Substitutions in an antibody Fv modelled against a polyketide cyclase

The target is a polyketide cyclase from a Gammaproteobacteria bacterium: MKKSGPRVVGTWPDQAHHTPEQREKARIVLEFYQRFVIEHDPSVGPKFFGKSYTQHNPMVADGREGLRLFAETLRERFPDLEVEIKRVLVDGDFVILHVYSSINVCQTGTRGMAVMDIFRLEGDRIVEHWDVMQEIPETAANGNTMF

The starting binder has a heavy chain (HC) and a light chain (LC), each numbered sequentially: VH: QVQLPESGPRLVKPSETLSLTCSVSGETDSNSEPSDTWIRQHPGKGLEWIGNIYLSGRTYYSPSLKTRLTISIDTSKNQFYLRLNSATAADTAVYYCARFEYSYSFLLTGDGVDSVWGQGTTVTVSS VL: DIVMTQSPLSLPVTPGEPASISCRSSQSLLILVGKNSLDWYLQKPGQSPQLLIYLASTRDSGVPDRFSGSGSGTYFTLKISRVEAEDVGVYYCMQNLRRPYTFGQGTKVEIK

All structures and binding effects described here are predictions, not measurements.

Round 1 combines HC Y54K with LC Y101W. HC Tyr54, in CDR-H2, rests against target Pro79, while LC Tyr101 hydrogen-bonds to target Glu76. The binder with this pair is expected to bind far less avidly than the starting design, which remains the working design. No reliable complex emerges. Lysine lacks a flat face to lay against proline and tryptophan lacks the hydroxyl, so either could be responsible.

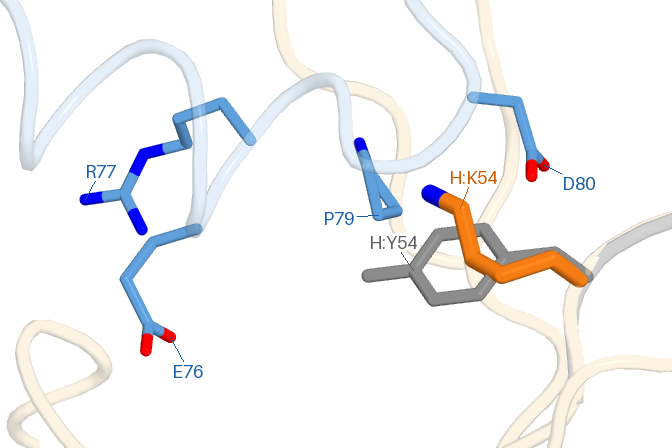
HC Y54K overlaid on the earlier pose near target Glu76, Arg77, Pro79 and Asp80, with the old side chain gray, the new one orange and target residues blue. These views use one predicted model apiece and draw its polar contacts as dashes; a bond that most other predictions lack is treated as absent in the text.

Round 2 makes HC F106L and G110L in CDR-H3. Phe106 lies against Thr73, Arg77 and Phe78 of the target, and Gly110 just grazes target Met59. Given these substitutions, the binder is predicted to bind much worse, so they are dropped. Its placement becomes uncertain. Losing the aromatic ring or crowding the glycine position could each unsettle the loop.

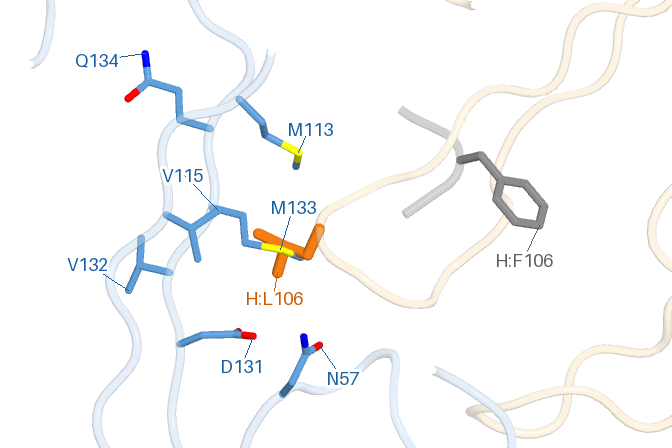
HC F106L overlaid on the earlier pose, with target residues including Met113, Val115 and Met133.

Round 3 pairs HC L55G with LC V33Q. HC Leu55 only brushes target Asn104 and Gln107, while LC Val33 contacts target Val60 and Ala61. Together, the substitutions have little predicted effect on binding, and the working design stands. Gly55 makes no lasting contact, Gln33 meets target Met59 through packing and a backbone hydrogen bond, and HC Leu107 loses target Phe70. Gains and losses may roughly cancel.

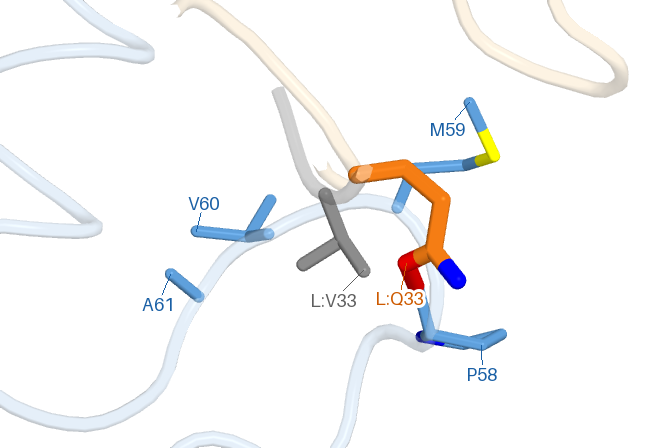
LC V33Q beside target Pro58, Met59, Val60 and Ala61.

Round 4 introduces HC Y54V and S56K. Tyr54 sits on target Pro79, and Ser56 hydrogen-bonds to the neighboring Asp80. This variant is expected to bind far less avidly than the working design and is set aside. The model cannot place it confidently. Lysine might seem a natural partner for aspartate, but it is much longer than serine, and the tyrosine ring disappears at the same time.

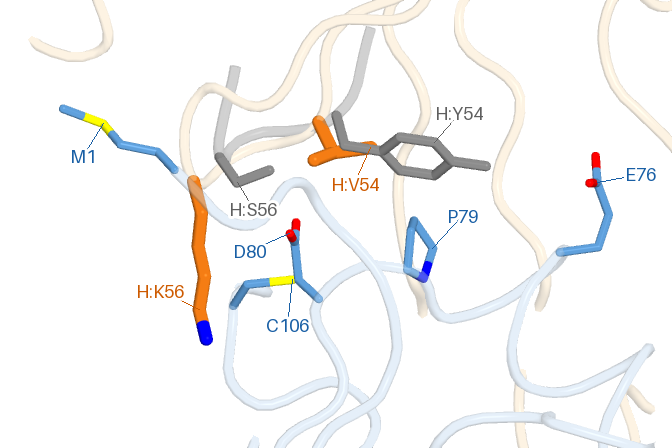
HC Y54V and S56K with target residues including Glu76, Pro79 and Asp80.

Round 5 makes HC G110V alone, at the glycine that skims target Met59. With valine here, the binder is predicted to bind much worse, and glycine stays. Again there is no dependable pose. Since leucine also appeared in a poorly ranked variant, CDR-H3 probably needs glycine's small size or backbone freedom. A residue can matter while hardly touching the target.

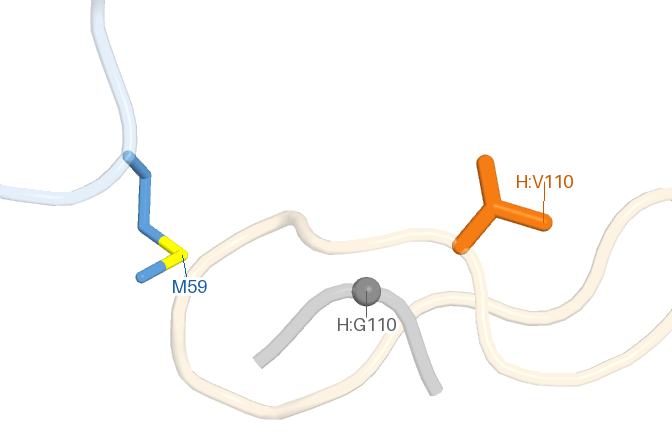
HC G110V and target Met59.

Round 6 combines HC E33F with LC N96Q. HC Glu33 leans on target Ile103 and lies near the like-charged Asp80. LC Asn96 hydrogen-bonds to target Arg77 through both backbone and side chain. When introduced, the pair severely impairs predicted binding and is not kept. No trustworthy contacts can be read. Phenylalanine may be too bulky, or glutamine's extra carbon may misplace its amide.

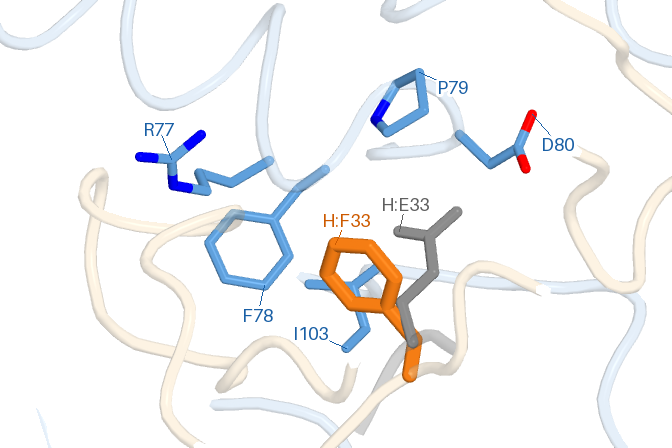
HC E33F overlaid on the earlier pose near target Arg77 to Asp80 and Ile103.

Round 7 tries HC L108D, replacing a CDR-H3 leucine that nestles against target Met113 and Met133. The resulting binder is expected to bind far less avidly, so the working design is unchanged. The complex is not confidently modelled. Burying a carboxylate against methionines is probably costly, particularly with target Glu135 nearby.

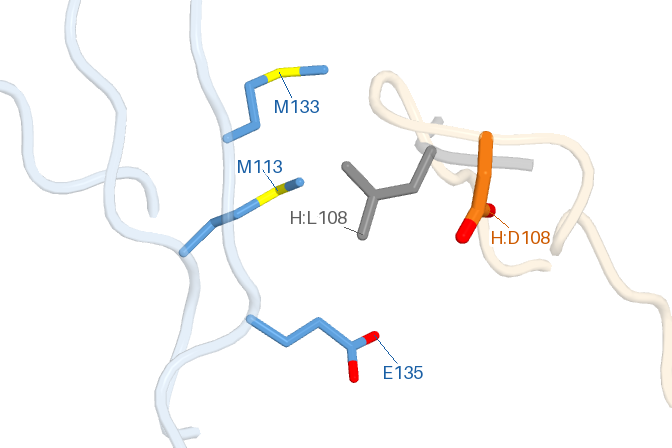
HC L108D overlaid on the earlier pose beside target Met113, Met133 and Glu135.

Round 8 makes HC S32T and L108A. Ser32 lightly touches target Ile103 and Gln107, and Leu108 covers the two methionines. Given both, the binder is predicted to bind much worse, and neither is retained. The pose is again unresolved. Threonine may contribute, but alongside the aspartate result, this suggests that position 108 needs hydrophobic bulk.

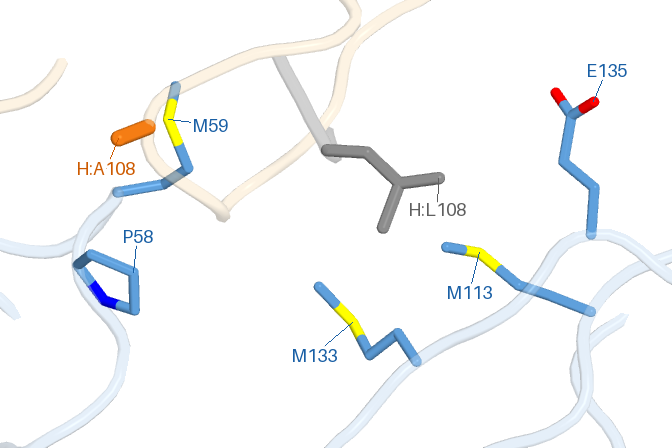
HC L108A overlaid on the earlier pose, with target residues including Met113, Met133 and Glu135.

Round 9 introduces LC L30E in CDR-L1, where leucine makes glancing contact with target Leu69. The substitution improves predicted binding and enters the working design. Glu30 itself still only grazes Leu69, so its own contacts do not explain the gain. However, LC Ile31 now packs against target Thr73 and hydrogen-bonds to it through its backbone, while HC Tyr54 bonds to the backbone of target Glu76. The loops may be settling more closely on this helix.

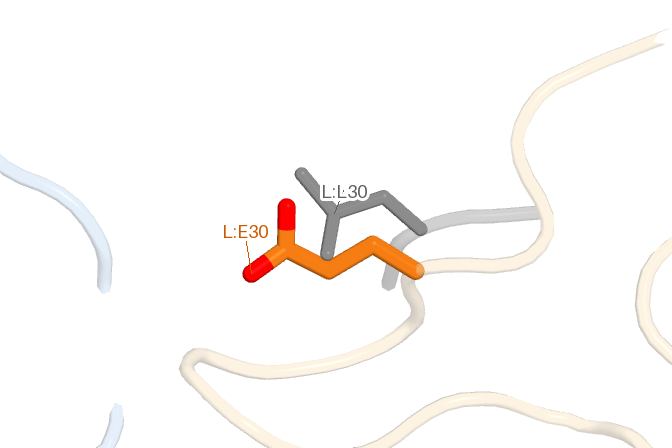
LC L30E, with no target residue near enough to be drawn.

Round 10 makes LC N96R, replacing the CDR-L3 asparagine that hydrogen-bonds to target Arg77. This binder is expected to bind far less avidly than the working design, so asparagine stays. No credible pose is found. Arginine would put one positive charge against another. Glutamine also featured in a much poorer variant, which suggests that the site favors a short polar side chain.

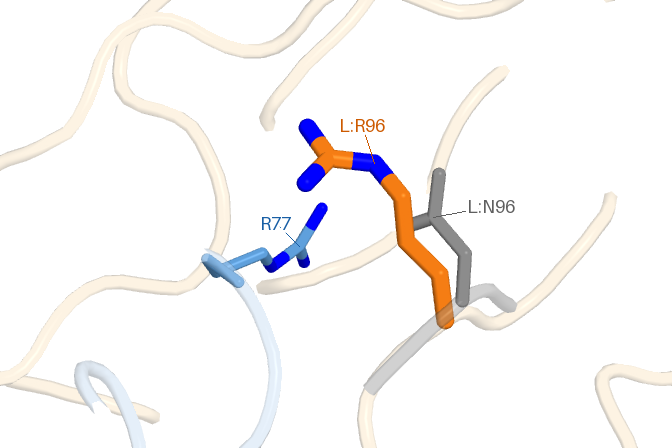
LC N96R overlaid on the earlier pose beside target Arg77.

Round 11 pairs HC E33Q with HC Y104F. In the working design, Glu33 touches target Pro79, Asp80 and Ile103, carrying the same charge as Asp80. Tyr104 contacts target Leu81, Ser102, Ile103, Gly112, Met113 and Glu135, and hydrogen-bonds to the backbone of Ser102 and Ile103. Given this pair, the binder is predicted to bind better, and both are carried forward.

Gln33 now hydrogen-bonds to Asp80's side chain and backbone and reaches target Phe78. Phe104 gives up the hydrogen bonds but keeps the packing, adding target Phe78 and Thr110. Elsewhere, HC Asp29 gains a salt bridge with target Arg111 while approaching Glu138, and HC Tyr54 loses its bond to Glu76. Relieved repulsion and a better hydrophobic fit are both plausible reasons, but neither substitution is tested alone.

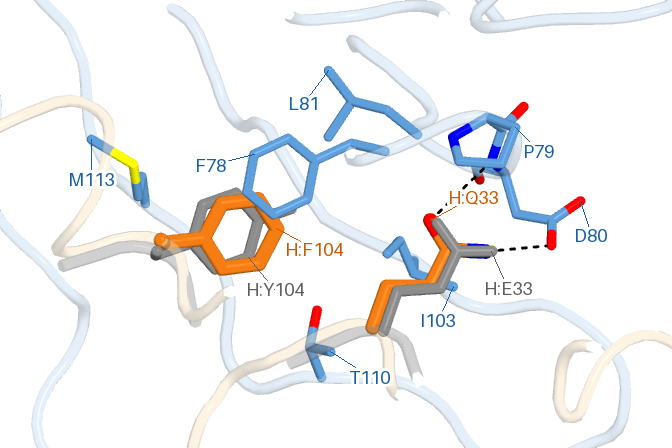
HC E33Q and Y104F among target residues including Phe78, Asp80, Leu81, Ile103 and Met113.

Round 12 makes LC V33A and D60A. Val33 rests on target Val60 and Ala61, while Asp60, in CDR-L2, has no persistent contact. When introduced, these leave predicted binding about the same and are not adopted. Ala33 keeps Ala61 and forms a backbone hydrogen bond with target Met59, and Ala60 stays out of contact. Elsewhere, HC Phe106 picks up target Thr73, and HC Ser30 replaces Asp29 as a partner of target Arg111. As with glutamine earlier, LC position 33 seems tolerant, perhaps because its backbone can supply a contact.

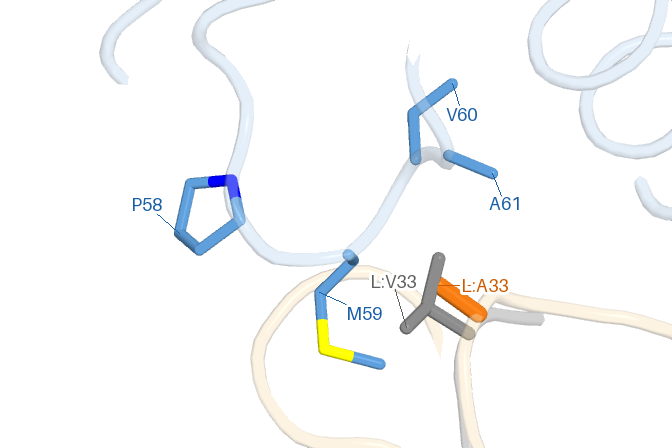
LC V33A beside target Pro58, Met59, Val60 and Ala61.

Round 13 tries HC D29N. Asp29 forms a salt bridge with target Arg111 but also sits near the acidic Glu138. The variant is expected to bind about as avidly as the working design, which keeps aspartate. Asn29 has no stable contact, and HC Ser30 hydrogen-bonds to Arg111 instead. Removing an attraction and a repulsion together probably changes little overall.

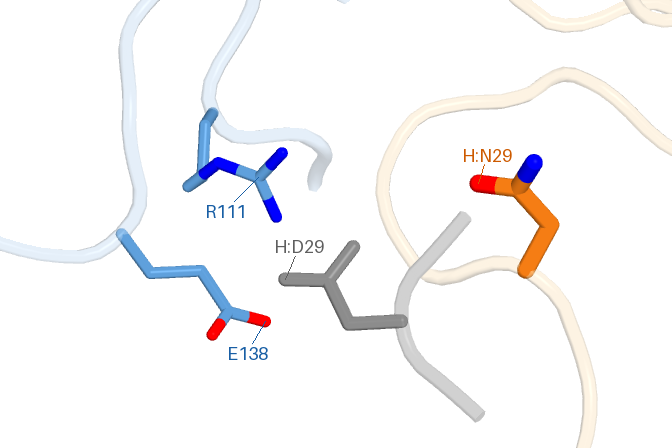
HC D29N with target Arg111 and Glu138.

Round 14 combines HC Y54M with LC L97R. HC Tyr54 lies on target Pro79, and LC Leu97 scarcely reaches target Glu76. Given these, the binder is predicted to bind much worse, and they are discarded. Met54 still touches Pro79, and Arg97 forms a salt bridge with target Glu72, though close to the positive Arg68. The whole pose shifts, and HC Asp29 and Asn31 lose bonds to target Arg111. A new salt bridge may not make up for a disturbed interface. All three Tyr54 replacements fare poorly in the predictions, although each comes with a second substitution.

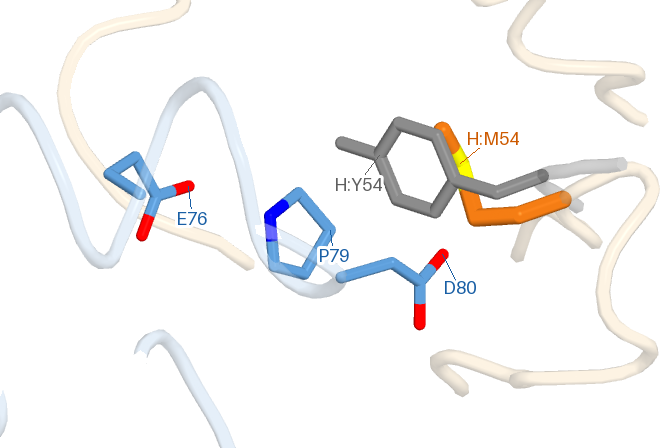
HC Y54M near target Glu76, Pro79 and Asp80.

The best design overall comes from round 11 and carries LC L30E, HC E33Q and HC Y104F. It has a confidently modelled interface and is predicted to bind far better than the start.

Its sequences are: VH: QVQLPESGPRLVKPSETLSLTCSVSGETDSNSQPSDTWIRQHPGKGLEWIGNIYLSGRTYYSPSLKTRLTISIDTSKNQFYLRLNSATAADTAVYYCARFEYSFSFLLTGDGVDSVWGQGTTVTVSS VL: DIVMTQSPLSLPVTPGEPASISCRSSQSLEILVGKNSLDWYLQKPGQSPQLLIYLASTRDSGVPDRFSGSGSGTYFTLKISRVEAEDVGVYYCMQNLRRPYTFGQGTKVEIK

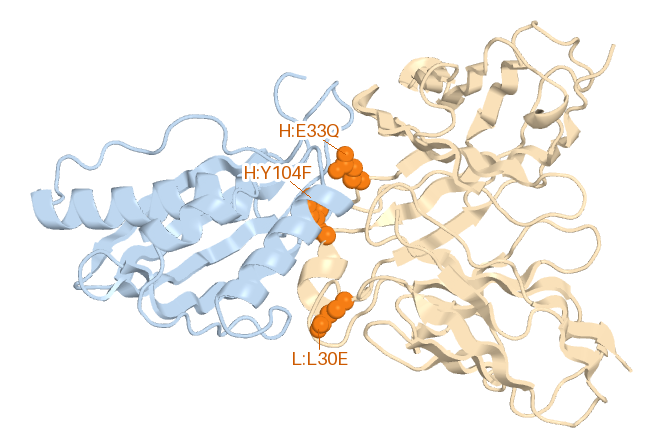
The whole final complex, with the target pale blue, the binder pale orange and side chains that differ from the start as orange spheres.

Against this target, the predictions favor a hydrophobic CDR-H3 surrounded by well-matched polar groups. HC Phe104 sits among target Phe78, Leu81, Ile103 and Met113, HC Leu107 meets Phe70, Leu74 and Phe78, and HC Leu108 covers Met113 and Met133. Glycine at HC 110 appears to support this loop. Around target Pro79 and Asp80, the favored HC arrangement is a neutral amide at 33, tyrosine at 54, serine at 56 and a salt-bridging arginine at 58.

Along the target helix, the predictions favor LC Asn96 facing Arg77, LC Arg98 and Arg99 pairing with Glu72 and Glu76, and LC Tyr101 bonding to Glu76. Glutamate at LC 30 seems to help indirectly, while LC 33 and HC 29 tolerate the changes tried. The predictions argue against enlarging HC Gly110, putting a charge or a small side chain at HC 108, and facing target Arg77 with another arginine. More tentatively, they also discourage replacing HC Tyr54 or Phe106.